# Side-chain substitutions in a minibinder against a nucleotidyltransferase domain

A phenylalanine sits on a helix of the target, its aromatic ring part of a site that mixes leucines with numerous aspartates. The target is a polymerase beta nucleotidyltransferase domain-containing protein from Pseudomonadota, and the sequence shown may be one domain of it.

Target sequence: MIGLEAAAAQRIKADAPFGLSARAFALLCGVFSNYPAVDRAIVYGSRAKGNYRNGSDIDIALEGCSLTFDDLLRIETALDDLMLPWSIDLSLLSCIDNPALLDHIARVGKPLWVREEKDAGKSHL

Starting binder sequence: PTVEEVFEMKKPEFLKALKLYKQGKYEEAYQLFKEIMREAREKLEEVFPENAEEKFRQFKRLVREWKLSNPEIKALFLRFHEVRERHKGQQ

Here is the predicted structure of the unmutated complex.
Amino acid sequence: MIGLEAAAAQRIKADAPFGLSARAFALLCGVFSNYPAVDRAIVYGSRAKGNYRNGSDIDIALEGCSLTFDDLLRIETALDDLMLPWSIDLSLLSCIDNPALLDHIARVGKPLWVREEKDAGKSHL
Amino acid sequence: PTVEEVFEMKKPEFLKALKLYKQGKYEEAYQLFKEIMREAREKLEEVFPENAEEKFRQFKRLVREWKLSNPEIKALFLRFHEVRERHKGQQ
Repeated sequence: MIGLEAAAAQRIKADAPFGLSARAFALLCGVFSNYPAVDRAIVYGSRAKGNYRNGSDIDIALEGCSLTFDDLLRIETALDDLMLPWSIDLSLLSCIDNPALLDHIARVGKPLWVREEKDAGKSHL
Repeated sequence: PTVEEVFEMKKPEFLKALKLYKQGKYEEAYQLFKEIMREAREKLEEVFPENAEEKFRQFKRLVREWKLSNPEIKALFLRFHEVRERHKGQQ
């Protein structure tokens, strides 16, 4: 009995990914879907590891071969306009040249959003 | 003061950070940037105590628009991103 209650509590925690409400999660995905150059949004840092503190930023790396820094700046504005209770720290994965950070993202990164309609074998055009 | 006036008062400090960056003092430039952002938030909390979050969001938008229109400023902030991520990777 106790194990079932603990499992249910853990499922509820697991069903609120990265400390986000279902509405906040949907709003974030909506923003990323509006930018065709974004292929994936990867959460890393403490939110991906589960050891975040109160008020911790949500660290997100964006992946996309055509994604530019101008896109990043515009996406940051769109995310701010959502008025979410958390600060989002947005990065371009392709612009990260810190090997330790790239290693961290590879080890603990978890996708928040993945574009579903990319055709296999097509170029990025 | 308005959010735009706070941003204009902070521009010289951002340009000081750019000068440090051009001298190769990347860590110093990053620390100055962090202090400028903290000071701007504190000022906006003082001036707009009931909607400071929204006002700071407007301030950040002004900074981003400045980056978009100024390639040298954009390059500075891209390098700040690298320095910040180096610190994250060490924790």

The 91-residue binder meets the site with helices 3 and 4. Helix 3 lies along the target helix bearing that phenylalanine, F69, while helix 4 runs from F69 across the target strand containing D89 and S91. All structures and binding effects described here are computed predictions, and none has been measured experimentally. Each round makes one substitution in the parent, meaning the best design up to that point.

## Round 1: E to I at position 82

Binder E82, on helix 4, lies near the similarly charged target D97. With isoleucine in its place, the design is predicted to bind better and becomes the parent. I82 only grazes target C95, but binder R86 gains a salt bridge with D97, and binder H81 gains contacts with target C95 and the L92 backbone. Relief of charge repulsion is the likely cause.

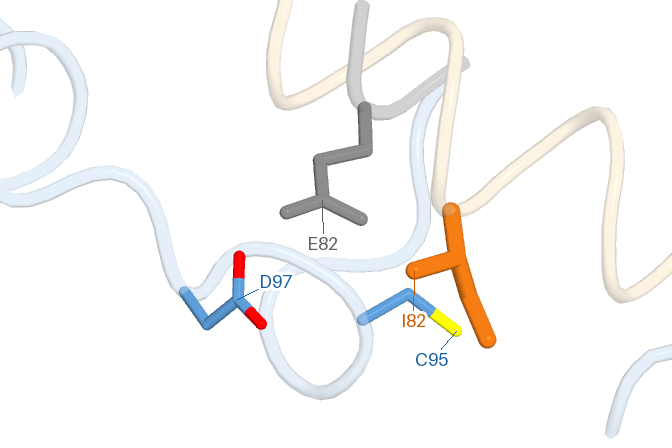
E to I at position 82, with the old side chain in gray, the new one in orange, and target C95 and D97 in blue. Here and below, any dashes link polar atoms that lie close in one sampled model; the description keeps to bonds found in a majority of the models.

## Round 2: L to K at position 68

On helix 3, binder L68 rests against target L73 and R74. The modelled interface deteriorates sharply with lysine, and leucine stays. No reliable binding arrangement emerges, so any explanation is tentative: lysine may bring positive charge too near R74 while giving up a hydrophobic contact.

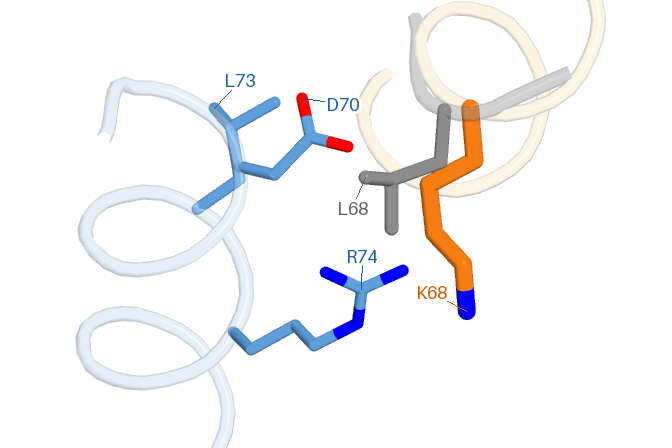
L to K at position 68, overlaid on the parent's pose, with target D70, L73 and R74.

## Round 3: H to R at position 81

Binder H81, on helix 4, nestles among target F69, L72, S91 and C95 and hydrogen-bonds to the L92 backbone. The arginine variant is predicted to bind far worse and is dropped. Its placement on the target is uncertain. A long, charged side chain probably cannot reproduce the fit of the compact ring.

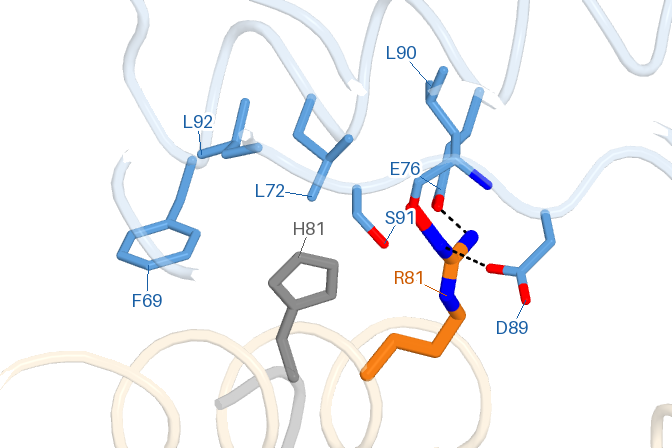
H to R at position 81, with target residues including F69, L72, S91 and L92.

## Round 4: R to K at position 84

From helix 4, binder R84 forms a salt bridge with target D89 and hydrogen bonds with S91 and the L90 backbone. Lysine leaves predicted binding about the same, and the parent is retained. K84 keeps the salt bridge alone, while binder E85 gains a backbone hydrogen bond to target N98. The arginine's additional hydrogen bonds appear dispensable here.

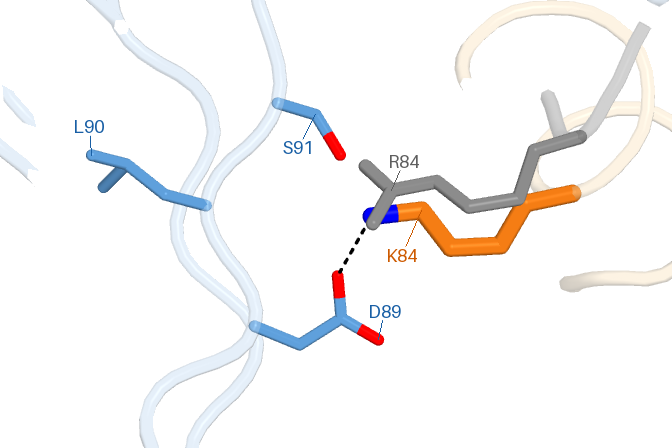
R to K at position 84, beside target D89, L90 and S91.

## Round 5: F to D at position 77

The ring of binder F77, on helix 4, meets that of target F69. With aspartate, the modelled interface deteriorates severely, so phenylalanine is kept. The variant cannot be placed on the target with confidence. A short carboxylate is presumably a poor partner for an aromatic ring and costly to shield from water.

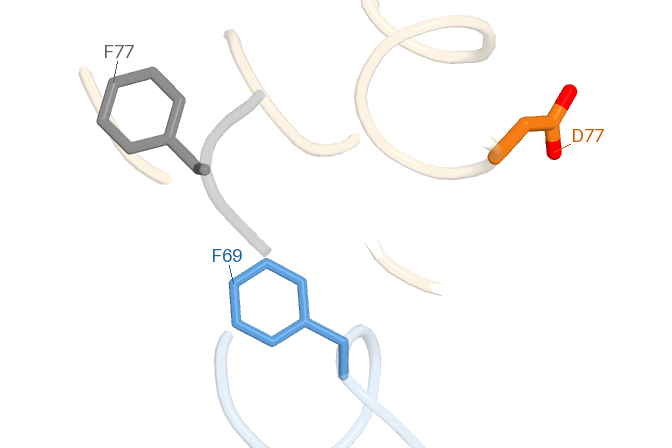
F to D at position 77, superimposed on the parent's pose, with target F69.

## Round 6: L to V at position 78

Binder L78, next along helix 4, also leans on target F69. The valine variant is predicted to bind worse and is set aside. V78 still touches F69, although binder H81 loses contact with target C95, and binder E85 with target I96. Valine branches at its beta carbon, which may suit this helical position poorly.

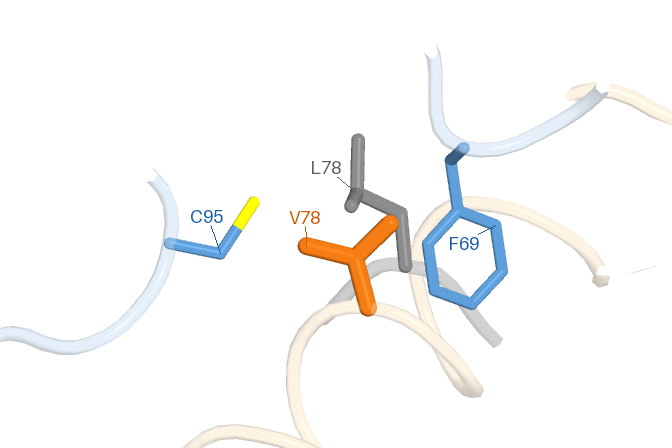
L to V at position 78, near target F69 and C95.

## Round 7: L to E at position 78

The same binder leucine, in contact with target F69, now becomes glutamate. The modelled interface fares about as well as before, and the parent stands. E78 still lies against F69, probably through its methylene groups, which suggests that a helix-compatible shape matters more here than hydrophobicity. Binder H81 loses its contacts with target S91, L92 and C95, while binder R57 gains one with target M83.

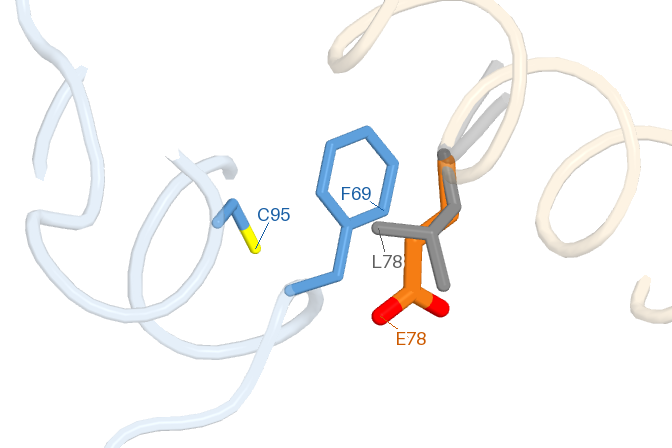
L to E at position 78, with target F69 and C95.

## Round 8: R to Q at position 84

Glutamine removes the charge of binder R84, which pairs with target D89 and hydrogen-bonds to L90 and S91. Predicted binding is essentially unchanged, and arginine remains. Q84 makes no persistent contact with the target, so even the salt bridge seems to contribute little in this parent.

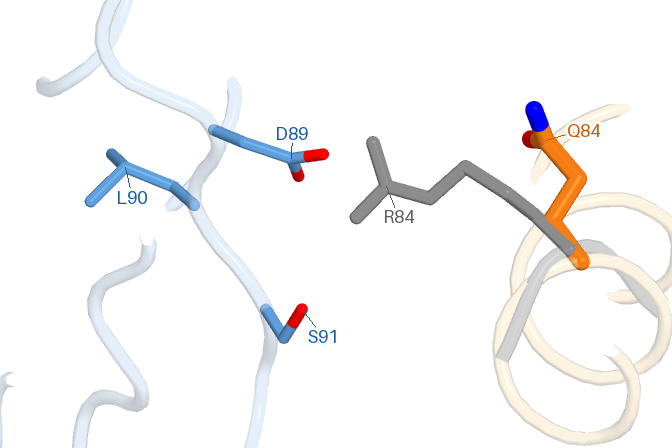
R to Q at position 84, alongside target D89, L90 and S91.

## Round 9: R to K at position 64

Binder R64, on helix 3, lies against target E76 and forms a salt bridge with D80. The lysine variant is predicted to bind much worse and is discarded. It yields no dependable model of the complex. Because the charge is preserved, the loss may reflect arginine's longer reach or its broad, hydrogen-bonding guanidinium group.

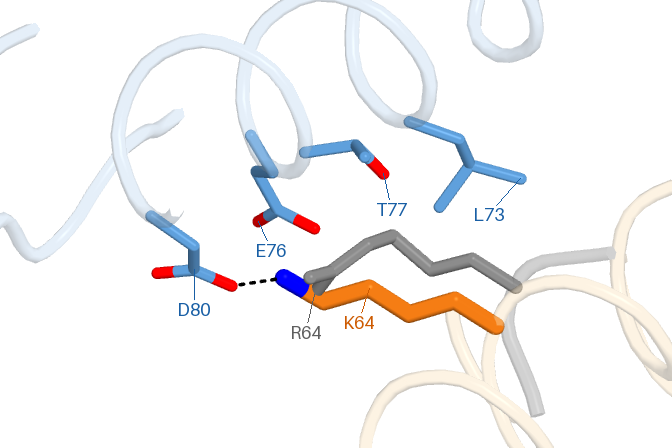
R to K at position 64, with target L73, E76, T77 and D80.

## Round 10: L to T at position 78

Threonine replaces binder L78 at its contact with target F69. The modelled interface deteriorates greatly, and leucine is retained. No well-defined bound position is found. Threonine shares valine's beta branch and adds a hydroxyl; since the polar glutamate is tolerated, branching is the likelier problem, perhaps aggravated by polarity so near the backbone.

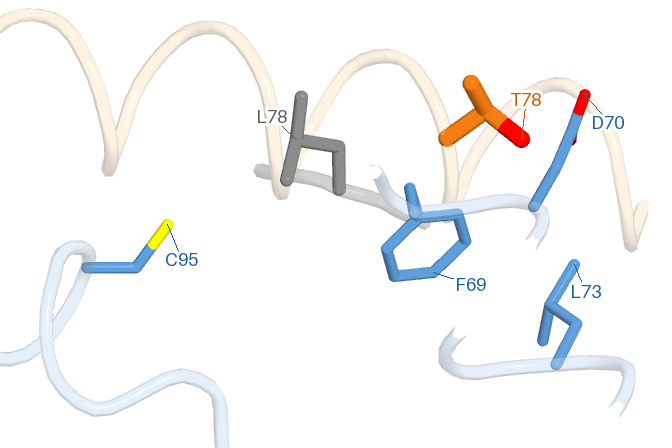
L to T at position 78, among target F69, D70, L73 and C95.

## Round 11: E to L at position 85

Binder E85, on helix 4, hydrogen-bonds to target S91 and touches I96. Leucine gives a design that is predicted to bind far better, and it becomes the parent. L85 settles against target S91, C95 and I96 and makes a backbone hydrogen bond to N98, although binder K88 loses a hydrogen bond to target Y44. This largely nonpolar patch probably accommodates a hydrocarbon more readily than a carboxylate.

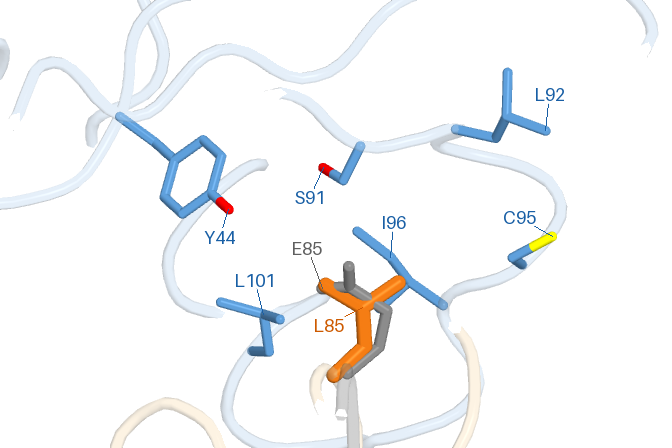
E to L at position 85, with target residues including Y44, S91, C95 and I96.

## Round 12: H to Y at position 81

Tyrosine puts a larger ring in place of binder H81, which contacts target F69, L72, S91, C95 and the L92 backbone. The variant is predicted to bind far worse, so histidine stays. Y81 still touches F69, L72 and C95 but lacks the S91 contact and the L92 hydrogen bond. Binder I82 also parts from target C95, and binder L85 from target I96 and N98. As with arginine, excess bulk is a plausible cause.

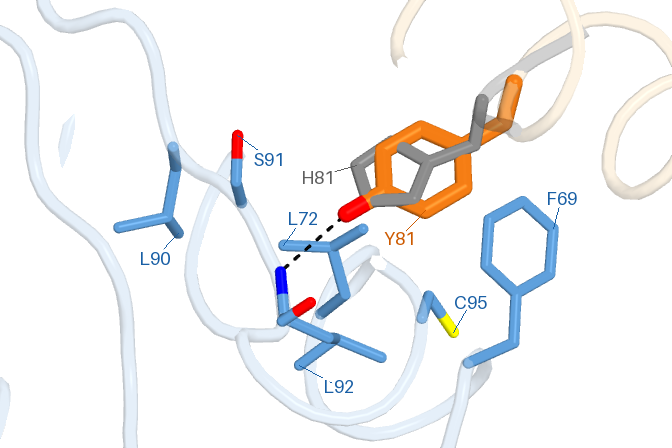
H to Y at position 81, with target F69, L72, L90, S91, L92 and C95.

## Round 13: R to A at position 84

Alanine truncates binder R84, which in this parent engages target D89 and the L90 backbone. The modelled interface deteriorates, and the substitution is not kept. A84 has no lasting target contact, but neither does the tolerated glutamine, so contacts alone do not explain the result. Side-chain length or the changed parent may matter.

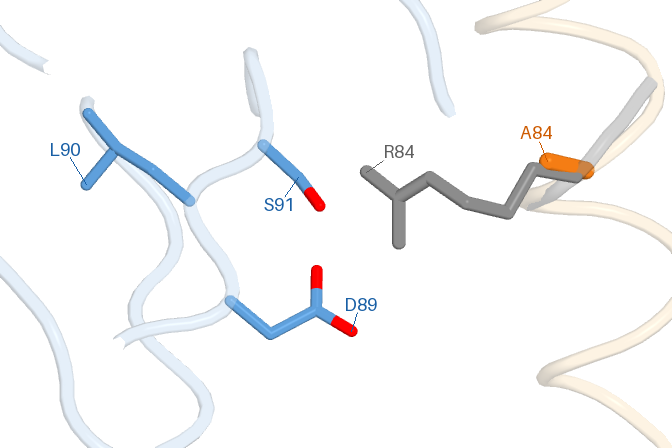
R to A at position 84, near target D89, L90 and S91.

## Round 14: L to D at position 68

Binder L68 now sits against target D70, L73 and R74. With aspartate there, the design is predicted to bind worse and is not carried forward. D68 lies close to the like charge of D70, and binder R64 loses its contacts with target L73 and T77. Lost hydrophobic packing probably combines with repulsion.

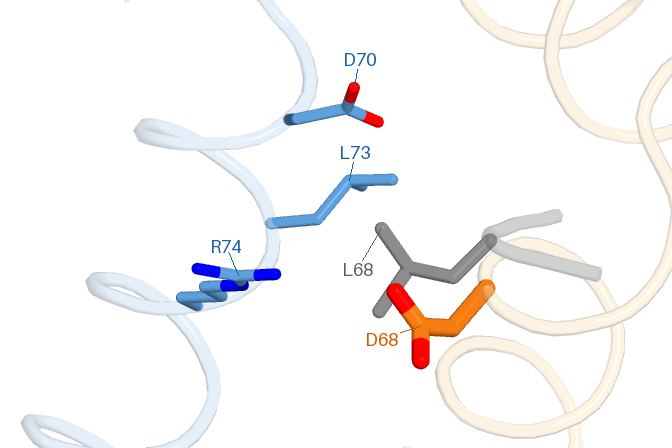
L to D at position 68, beside target D70, L73 and R74.

## Round 15: R to H at position 86

On helix 4, binder R86 makes a salt bridge with target D97 and a backbone hydrogen bond to N98. The modelled interface deteriorates with histidine, leaving the parent in place. H86 keeps the N98 bond but offers D97 only a hydrogen bond, suggesting that the charge pairing is useful. Elsewhere, binder L85 loses its bond to N98, and binder K60 gains a salt bridge with target D80.

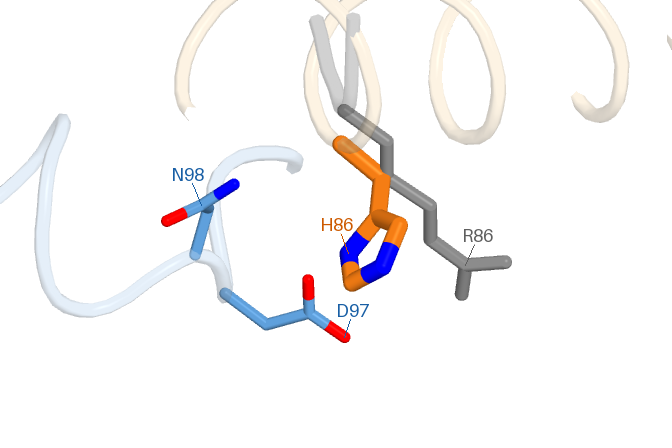
R to H at position 86, with target D97 and N98.

## Round 16: K to E at position 88

Near the end of helix 4, binder K88 forms salt bridges with target D59 and D89 and touches Y44 and L101. The charge-reversed variant is predicted to bind worse, and lysine is kept. E88 loses those contacts and sits near D89, so attraction has probably given way to repulsion.

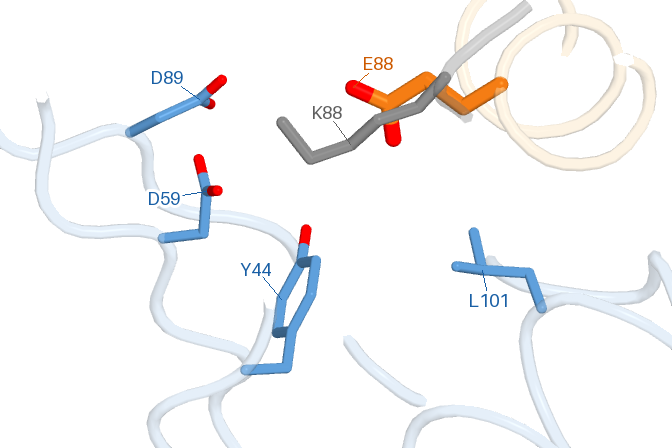
K to E at position 88, among target Y44, D59, D89 and L101.

## Round 17: R to P at position 64

Binder R64 extends over target L73, E76 and T77, hydrogen-bonding to T77 and pairing with D80. With proline, the modelled interface deteriorates, and arginine stays. P64 only brushes L73 and T77 and may distort the helix. Binder R57 loses its packing against D80, while binder R86 and Q90 gain packing against target D97 and H104, respectively. Losing the guanidinium is a likely cost, though the contacts do not explain why lysine fares worse than proline.

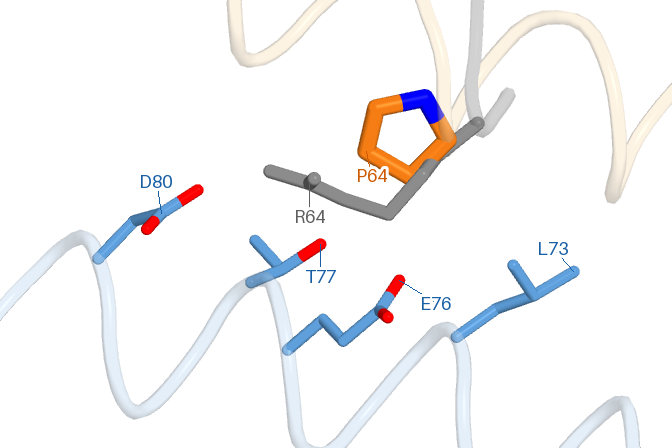
R to P at position 64, with target L73, E76, T77 and D80.

## Round 18: L to G at position 68

Glycine removes the side chain with which binder L68 covers target D70, L73 and R74. This variant is predicted to bind far worse and is dropped. G68 scarcely reaches D70 and L73, and a new salt bridge between binder K60 and target D80 does not compensate. Together with lysine and aspartate, this points to a need for nonpolar bulk; glycine may also loosen the helix.

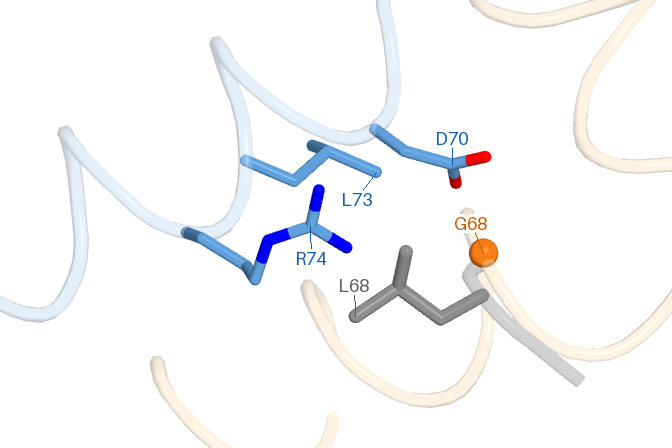
L to G at position 68, near target D70, L73 and R74.

## Round 19: K to A at position 67

Binder K67, on helix 3, rests against target L73. The modelled interface improves with alanine, and this variant becomes the parent. A67 makes only marginal contact with L73, while binder K60 gains a salt bridge with target D80. That bridge also appears in unfavorable variants, so it is an incomplete explanation. Alanine may stabilize the helix or remove an awkward charge beside a nonpolar surface.

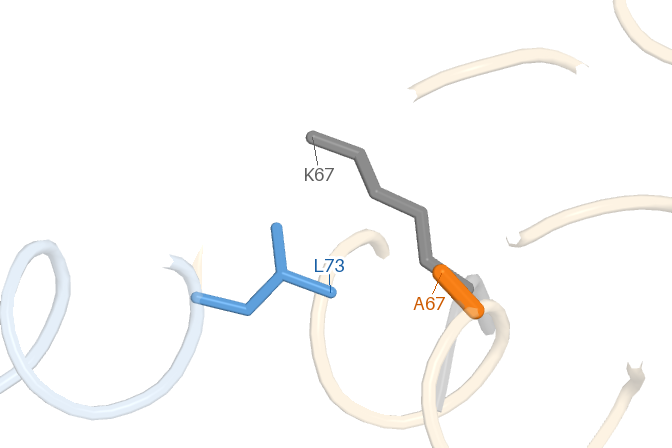
K to A at position 67, beside target L73.

## The resulting design

The best design carries E to I at position 82, E to L at position 85 and K to A at position 67. It is predicted to bind far better than the starting binder, and its interface is modelled with confidence.

Final binder sequence: PTVEEVFEMKKPEFLKALKLYKQGKYEEAYQLFKEIMREAREKLEEVFPENAEEKFRQFKRLVREWALSNPEIKALFLRFHIVRLRHKGQQ

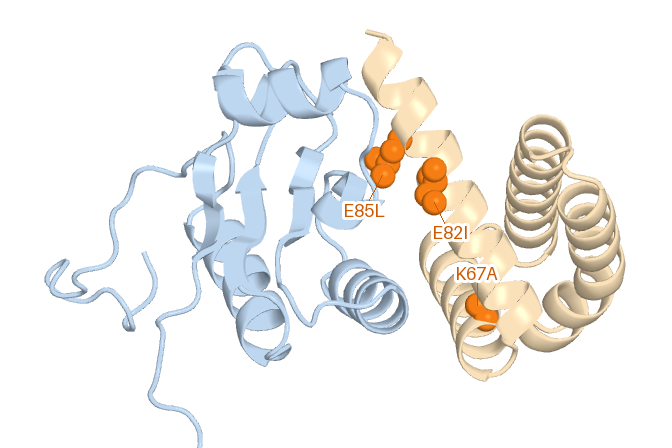
The whole final complex, with the target in pale blue, the binder in pale orange and the side chains that differ from the start as orange spheres.

## What the target wants from a binder

The predictions favor a closely fitted, mostly nonpolar center. Binder L68 covers target L73 and its neighbors, binder F77 and L78 meet target F69, and binder L85 lies on target C95 and I96. Between them, binder position 81 favors a compact histidine that can hydrogen-bond to the target L92 backbone. Binder positions 67 and 82 make little contact and do better with alanine and isoleucine than with their original charged residues.

Around this center, the predictions favor positive side chains facing the target's acids: binder R64 at target E76 and D80, binder R86 at target D97, and binder K88 at target D59 and D89. Position 64 appears to need arginine specifically, whereas position 84 tolerates lysine or glutamine in the parent where they are tried.

The predictions disfavor acidic binder residues near target aspartates, as at positions 68, 82 and 88, and at the nonpolar contacts of positions 77 and 85. They also argue against lysine or glycine at 68, proline at 64, alanine at 84, histidine at 86, beta-branched residues at 78, and side chains larger than histidine at 81.